# A nanobody against a Rhodoblastus HPt domain

Target, an HPt domain-containing protein from Rhodoblastus (possibly a single domain of it): MSLAHDEQNRSAPSCPIDLVHLSRQTMGDRALEHEVLALFERQASHIGGKLTTLETGADHVVRADLAHKLKGSARAVGAFAVAKAAENYEHSARAGLMRAMDSRQLQEALAEALGALRELNG

Starting nanobody (VHH): QVQLVESGGGLVQAGGSLRLSCTASGYTFSTYDMAWYRQAPGKERELVAAITSRRYTNYADSVKGRFTISRDNTKNTVSLQMDSLKPEDTAVYYCNAFKWRNSTRSATEFWGQGTQVTVSS

A model of the two together, with the target as the first chain:
Amino acid sequence: MSLAHDEQNRSAPSCPIDLVHLSRQTMGDRALEHEVLALFERQASHIGGKLTTLETGADHVVRADLAHKLKGSARAVGAFAVAKAAENYEHSARAGLMRAMDSRQLQEALAEALGALRELNG
Amino acid sequence: QVQLVESGGGLVQAGGSLRLSCTASGYTFSTYDMAWYRQAPGKERELVAAITSRRYTNYADSVKGRFTISRDNTKNTVSLQMDSLKPEDTAVYYCNAFKWRNSTRSATEFWGQGTQVTVSS
Repeated sequence: MSLAHDEQNRSAPSCPIDLVHLSRQTMGDRALEHEVLALFERQASHIGGKLTTLETGADHVVRADLAHKLKGSARAVGAFAVAKAAENYEHSARAGLMRAMDSRQLQEALAEALGALRELNG
Repeated sequence: QVQLVESGGGLVQAGGSLRLSCTASGYTFSTYDMAWYRQAPGKERELVAAITSRRYTNYADSVKGRFTISRDNTKNTVSLQMDSLKPEDTAVYYCNAFKWRNSTRSATEFWGQGTQVTVSS
């Protein structure tokens, strides 16, 4: 059995929104799932946009607080890659040691989660 | 107008395998997200595996590595391959199709009637 077959068979990617986590948090209530996803979509889009428009050297506290808020919202819906990237971003911002990699990784995680969300919403 | 029909349940010894299948009729299958839930006697129904219309997947931790969800949009089917079955997997398994609609802020959801899976020790 070739590795190419195994990789192809196992290549189905995990949804960036952990649907099992979401189901547990809402006790399977589809209306509540929809509401929580819509709230996350609005917050993630807003925060992501603000972080990309802040100038270099902008207030470290503002960046850290925005990332902290995003981290909480992401954990609630099961967007765990976003939550991890936001946590790293928050820590770097509070320490005054922001690097381009921190911003890039957060924006990539956001793009994946928001893209999956649009597909879920039809 | 949507019907989901499960098949493939039955009795199997621990360590064995079963493949559940769910066939959908009466709608555009390819646009729906699909899921398998299960409910054991006296327990709440739980999501076991989900596959989105774009084939992203998620699994409950209790089944990761043992269960595989897949879909075939040309046959309007979703399947759950269940390997290394344990007595704890004994439950009625339900096929579910769902889709959220932003414009109406509602969800469209359909359930199958369920198929019994019994895993004996």

The site combined the target's loop from Ala12 to Asp18, helical residues between Leu19 and Leu37, and the end of its chain, Glu119 to Gly122. The nanobody's CDR2 initially lay along the loop and reached Glu119, while CDR3 met the target's Arg30, Glu33, His34, Leu37 and Leu120. Numbering is sequential along each chain, with no antibody scheme applied.

All structures and outcomes here are a model's predictions, plausible but untested by experiment. Each trial made one change to the parent, the best design up to that point.

## CDR3 against the helices and CDR2 along the loop

Trial 1 changed the binder's tryptophan 100 to serine and came out far behind in the prediction. Trp100 had rested against the target's Glu33, His34, Leu37 and Leu120 and hydrogen-bonded to the backbone of Arg30. With serine, the model could not place the binder reliably. So short a side chain presumably could not bridge these parts of the site.

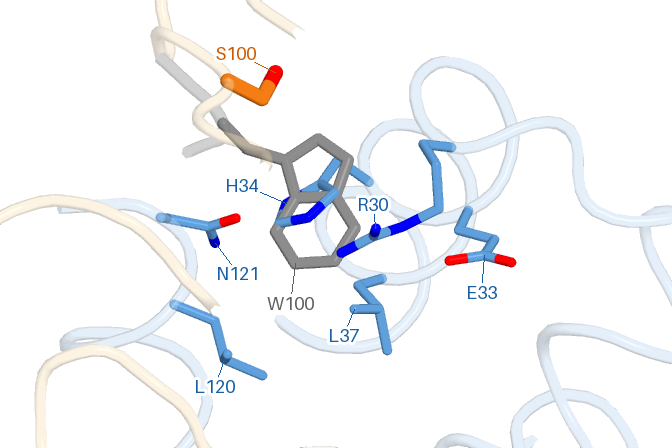
Tryptophan 100 to serine near the target's Arg30, Glu33, His34, Leu37 and Leu120, with the old side chain gray, the new one orange and target residues blue. In every panel, a dashed line is a polar contact in that particular model; only those that persist from model to model count as bonds in the text.

In trial 2, tyrosine 56 to glutamine in CDR2 left computed binding about level. The ring had covered the target's Pro13, Ser14 and Cys15, whereas glutamine kept only Cys15. An aromatic side chain was apparently dispensable here, but without a gain the parent stayed.

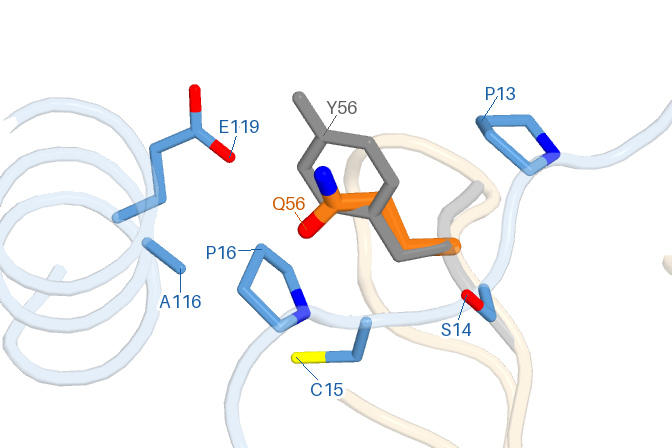
Tyrosine 56 to glutamine beside the target's Pro13, Ser14 and Cys15.

Asparagine 58 to isoleucine, trial 3, was computed to be strongly unfavorable. The binder's Asn58 had hydrogen-bonded to the backbone of the target's Cys15 and Leu19 while lying against Asp18. Isoleucine gave no dependable model of the complex, probably because its hydrocarbon side chain could not replace those bonds.

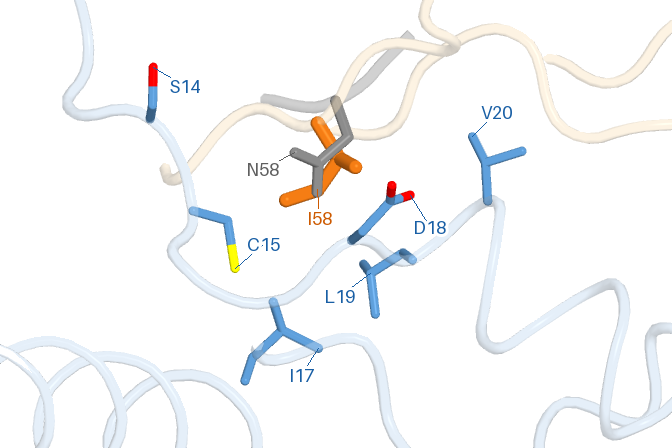
Asparagine 58 to isoleucine near the target's Cys15, Asp18 and Leu19.

Computed binding fell steeply in trial 4, with asparagine 102 to tyrosine in CDR3. Asparagine had only grazed the target's Asn121, while tyrosine pressed against both Asn121 and Ala38. The binder's Phe98 also gained the target's His34, but its Trp100 lost Leu37 and Leu120. The new ring seems to have made its contacts at the expense of more valuable hydrophobic packing next door.

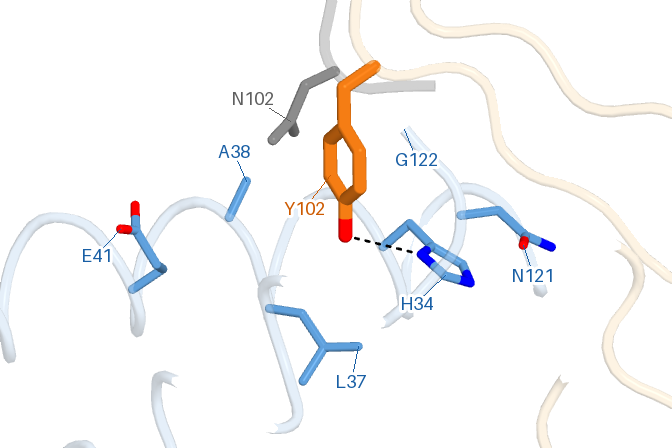
Asparagine 102 to tyrosine near the target's His34, Leu37, Ala38 and Asn121.

## CDR2 from Pro13 to Val20 of the target

Trial 5, tyrosine 59 to histidine, made no real difference to the prediction. Either ring merely brushed the target's Val20, so little was at stake, and the binder kept Tyr59.

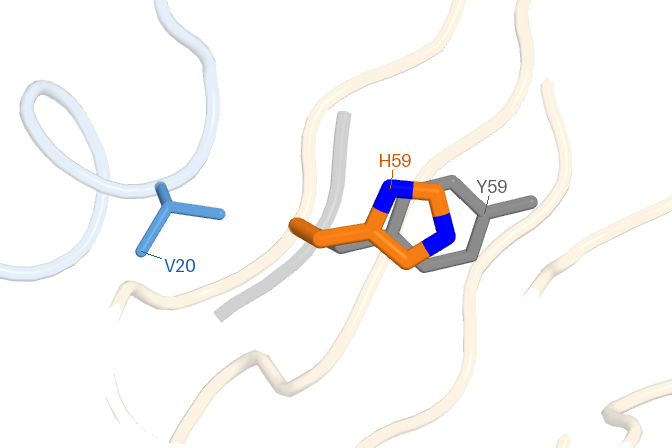
Tyrosine 59 to histidine beside the target's Val20.

With tyrosine 59 to tryptophan, trial 6 was predicted to bind worse. Contact with the target's Val20 stayed marginal, but the binder's Ala50 lost its packing on the target's Leu19. The larger ring may have disturbed its neighbors in a way that histidine had not.

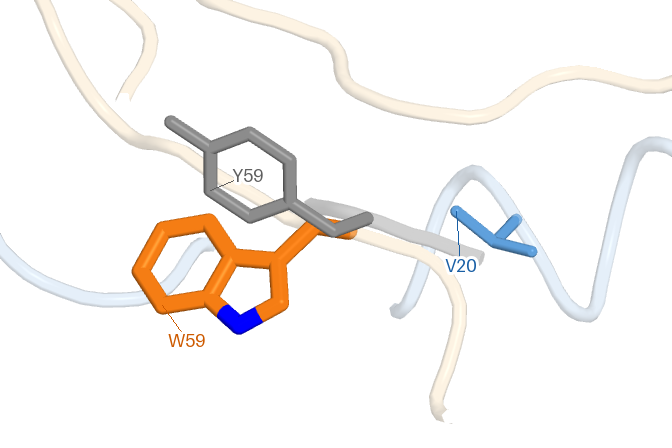
Tyrosine 59 to tryptophan beside the target's Val20.

Trial 7 took asparagine 58 to tyrosine, and computed binding dropped sharply. As with isoleucine, no trustworthy pose emerged to replace the one with hydrogen bonds to the target's Cys15 and Leu19. Tyrosine has a polar group, but its hydroxyl probably sat too far out to do the work of a short amide.

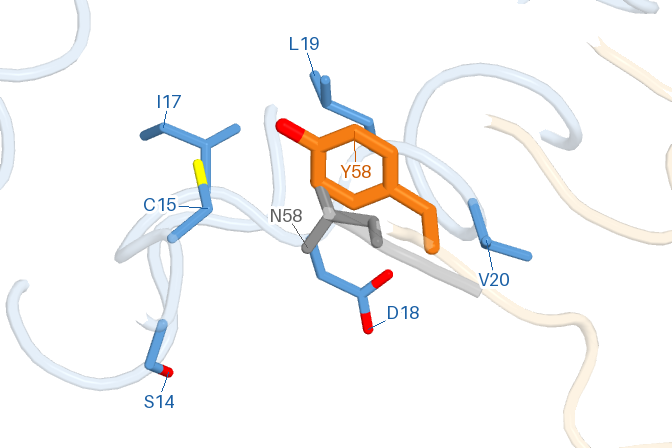
Asparagine 58 to tyrosine near the target's Cys15, Asp18 and Leu19.

In trial 8, tyrosine 56 to leucine came out ahead in the prediction. Leucine kept the target's Pro13 and Cys15 and gave up Ser14, while the binder's framework Leu47 lost the target's Leu19. With no contact gained, the contacts alone did not explain the result. A compact, nonpolar side chain may have suited the proline and cysteine better than either tyrosine or glutamine. The Leu56 design became the parent.

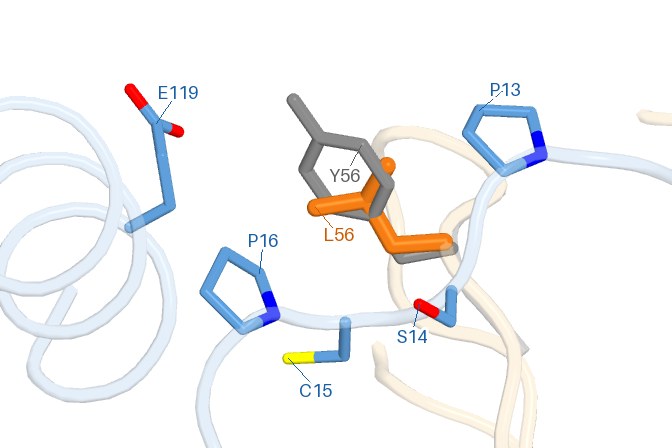
Tyrosine 56 to leucine beside the target's Pro13, Ser14 and Cys15.

Arginine 55 to glycine, trial 9, was computed to be roughly neutral. Both residues only skimmed the target's Ala12 and Pro13, suggesting that the arginine side chain contributed little. The change was not kept.

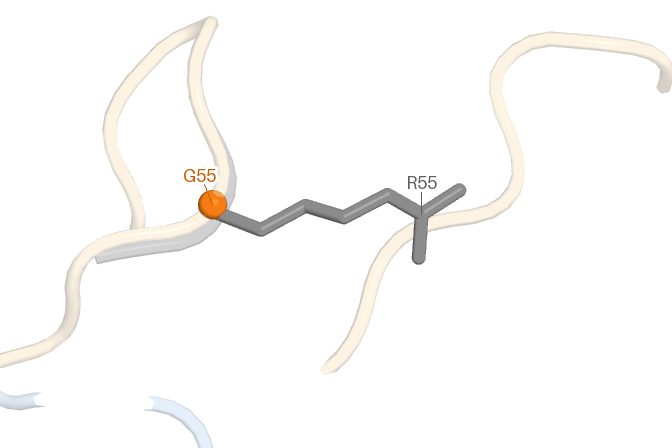
Arginine 55 to glycine, with no target residue close enough to be drawn.

## Around the target's His34 and the ends of its chain

Computed binding went up in trial 10, which changed tryptophan 100 to tyrosine. Tyrosine kept the packing on the target's Glu33, His34, Leu37 and Leu120 and added Asn121. The hydrogen bond to the Arg30 backbone gave way to one with Glu33, and the main chain of Tyr100 bonded to that of the target's Leu120 and Gly122.

Next door, the binder's Lys99 gained a hydrogen bond to the target's Glu119 backbone and packing on Leu120 and Asn121, although its Leu47 lost the target's Val20. Tyrosine probably supplied the aromatic surface that serine lacked while being slim enough to let CDR3 settle against the end of the target chain. This design, carrying Leu56 and Tyr100, became the parent.

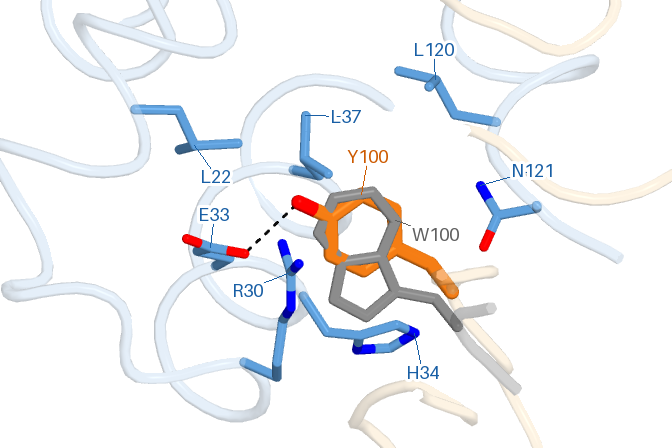
Tryptophan 100 to tyrosine among the target's Arg30, Glu33, His34, Leu37, Leu120 and Asn121.

Trial 11, asparagine 102 to leucine, was predicted to bind much worse. In this parent, Asn102 hydrogen-bonded to the target's His34. Leucine lay against Ala38 instead, and the pose shifted. Despite some new packing elsewhere, the binder's Lys99 lost the target's Glu119 and Leu120, and its Thr52 lost Cys15. As with tyrosine in trial 4, a larger, greasier residue reaching Ala38 seemed to unsettle the rest of CDR3.

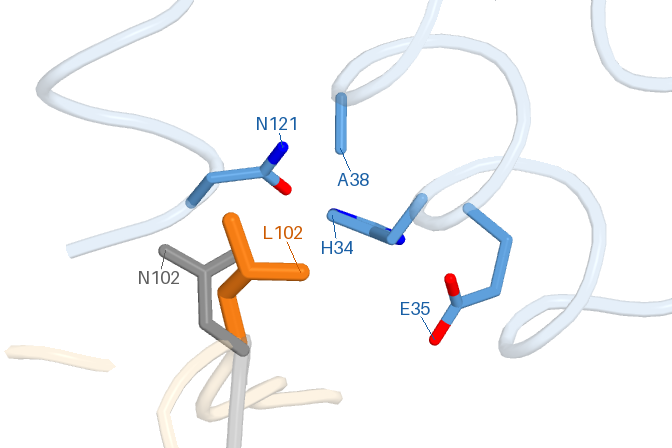
Asparagine 102 to leucine near the target's His34, Ala38 and Asn121.

The prediction hardly moved in trial 12, arginine 55 to asparagine. Arginine now made glancing contact with the target's Asp6, Asn9, Ala12 and Pro13, and asparagine only with Ala12 and Pro13. As with glycine, neither the length nor the charge appeared to be missed, and the parent stood.

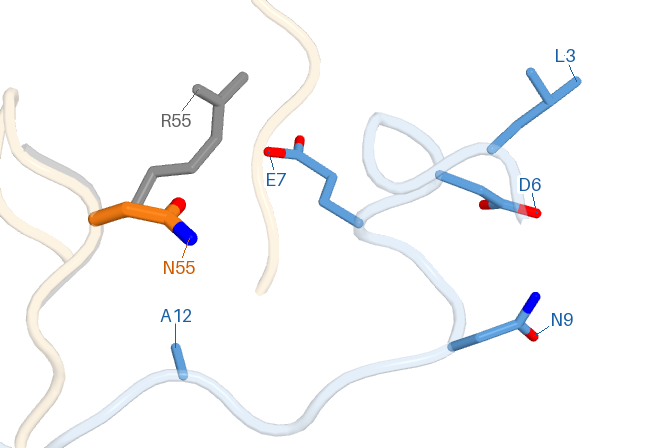
Arginine 55 to asparagine near the target's Asp6, Asn9 and Ala12.

Arginine 105 to glycine put trial 13 a long way behind in the prediction. This CDR3 arginine had leaned on the target's His34, where glycine made no lasting contact. The binder's Leu47 regained the target's Val20, but its Lys99 again lost Glu119 and Leu120, and its Thr52 lost Cys15. Removing the side chain, and giving the backbone glycine's flexibility, may have loosened the whole loop.

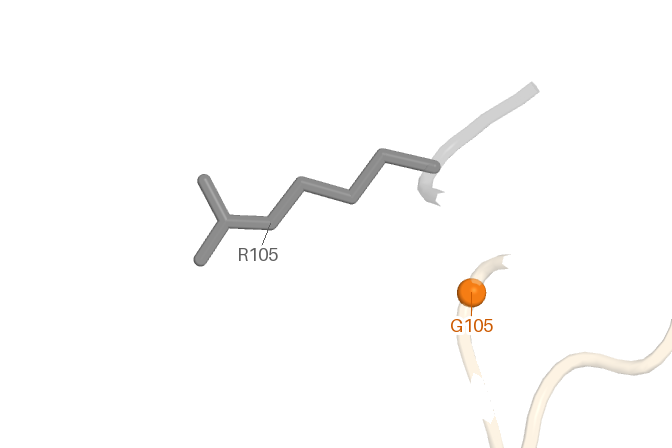
Arginine 105 to glycine, with the old binder laid onto the new pose and no target residue close enough to be drawn.

## The target's Asp18, Arg30 and Glu119

In trial 14, asparagine 58 to aspartate was computed to be heavily unfavorable. Aspartate hydrogen-bonded to the backbone of the target's Leu19 and Val20, but lost the bond to Cys15 and placed a negative charge beside Asp18. Some packing was gained, while the binder's Ala50 and Thr52 lost contacts and its Arg54 lost the salt bridge to the target's Glu119. Matching asparagine's shape was evidently not enough: the site seemed to need a neutral group able to donate a hydrogen bond.

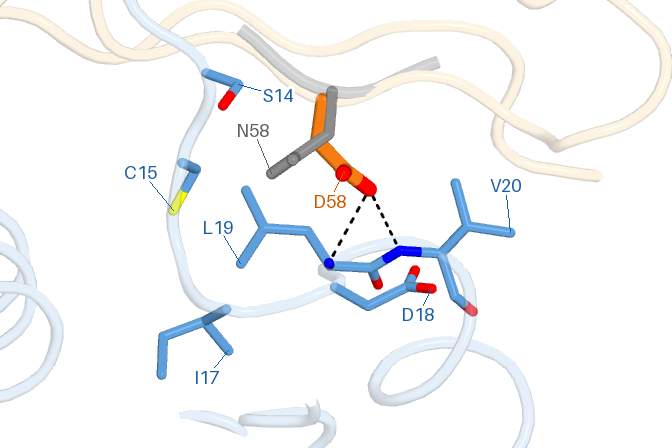
Asparagine 58 to aspartate near the target's Cys15, Asp18, Leu19 and Val20.

Lysine 99 to leucine, in trial 15, sent computed binding far down. Lysine had run along the target's Leu120, Asn121 and Gly122 and bonded to the Glu119 backbone; leucine held none of these steadily. The binder's Tyr100 also lost its bond to the target's Glu33, and its Arg54 the salt bridge to Glu119. New packing at the target's Leu19 and Val20 did not compensate. Lysine's reach and polar tip probably suited the exposed backbone at the chain end.

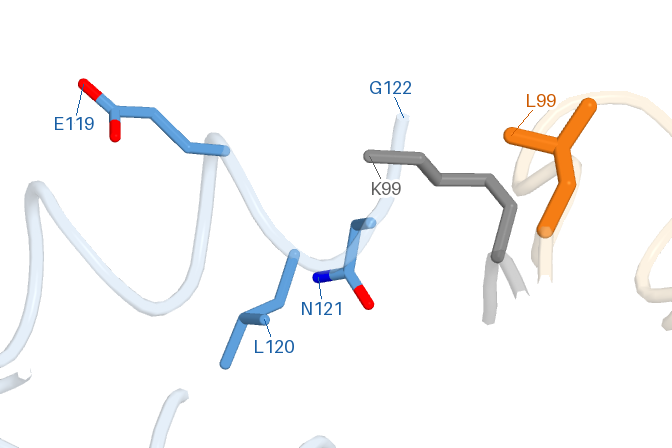
Lysine 99 to leucine beside the target's Glu119, Leu120, Asn121 and Gly122.

Trial 16 changed the binder's asparagine 96 to glutamate and came out behind in the prediction. A hydrogen bond to the target's Arg30 became a salt bridge, and a little packing appeared elsewhere, but the binder's Lys99 lost the target's Glu119 and Leu120, and its Thr52 lost Cys15. Arg30 had already been paired with the binder's Glu109 in the parent, so another acid may have added too little to pay for the rearrangement.

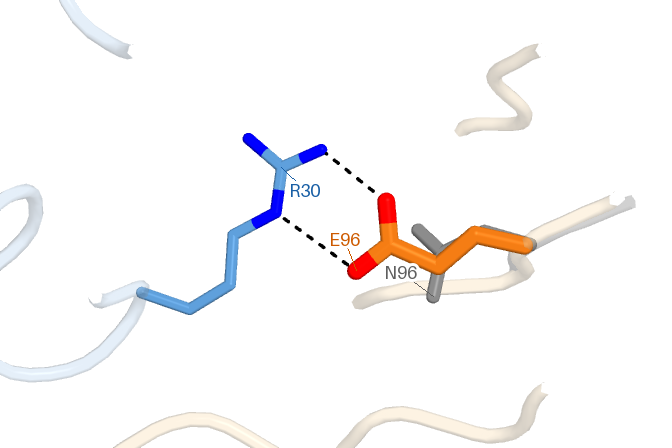
Asparagine 96 to glutamate beside the target's Arg30.

With aspartate 33 to phenylalanine in CDR1, trial 17 was predicted to bind far worse. Aspartate had scarcely reached the target's Leu120, whereas the ring packed against Leu19, Glu119 and Leu120. The binder's Thr52 gained a hydrogen bond to the target's Glu119, but Arg54 lost its salt bridge there, and Lys99 lost its hold on Glu119 and Leu120. The added bulk appeared to displace better interactions than it supplied.

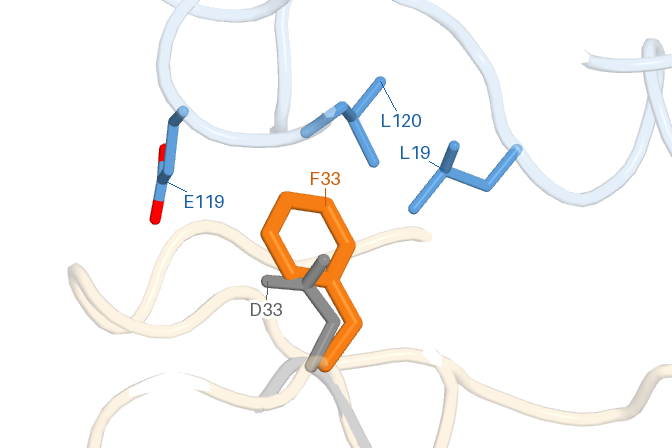
Aspartate 33 to phenylalanine near the target's Leu19, Glu119 and Leu120.

## The whole interface

The best design was that of trial 10, combining tyrosine 56 to leucine with tryptophan 100 to tyrosine. It came out far ahead of the starting nanobody in the prediction, with a confidently modelled interface.

Final nanobody: QVQLVESGGGLVQAGGSLRLSCTASGYTFSTYDMAWYRQAPGKERELVAAITSRRLTNYADSVKGRFTISRDNTKNTVSLQMDSLKPEDTAVYYCNAFKYRNSTRSATEFWGQGTQVTVSS

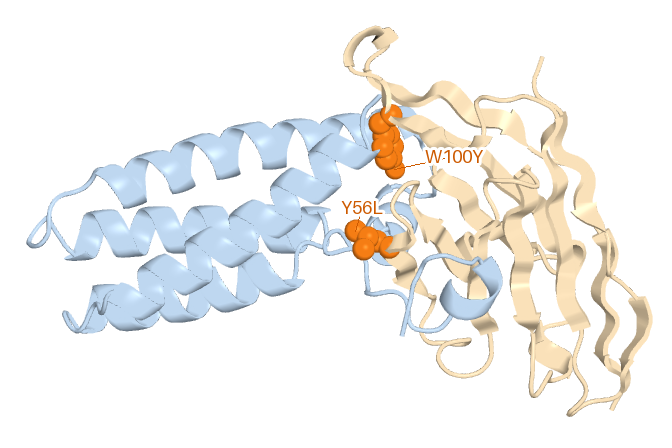
The whole final complex, with the target pale blue, the binder pale orange and the side chains that differ from the start shown as orange spheres.

Along the target's loop, the predictions favored a small, neutral amide at binder position 58, bonding to the backbone of Cys15 and Leu19, and a compact hydrophobe at 56 over Pro13 and Cys15. In CDR3 they favored an aromatic at 100, tyrosine above tryptophan, spanning the target's Glu33, His34, Leu37 and Leu120. Beside it they preferred a long, polar Lys99 along the target's chain end, with Asn102 and Arg105 against the target's His34.

The target's Arg30 was held by the binder's Tyr37, Asn96, Phe98 and Glu109, and the target's Glu119 by the binder's Arg54; of these binder residues, only Asn96 was varied. Binder position 55 tolerated both substitutions tried, and 59 accepted histidine but not tryptophan.

The predictions disfavored bulk at binder positions 33 and 102, an acid at 58 or 96, leucine at 99, and stripping the side chain from 100 or 105. Above all, they favored preserving CDR3's fit against the target's Leu120 and its neighbors, since new contacts that came at its expense repeatedly went with lower computed binding.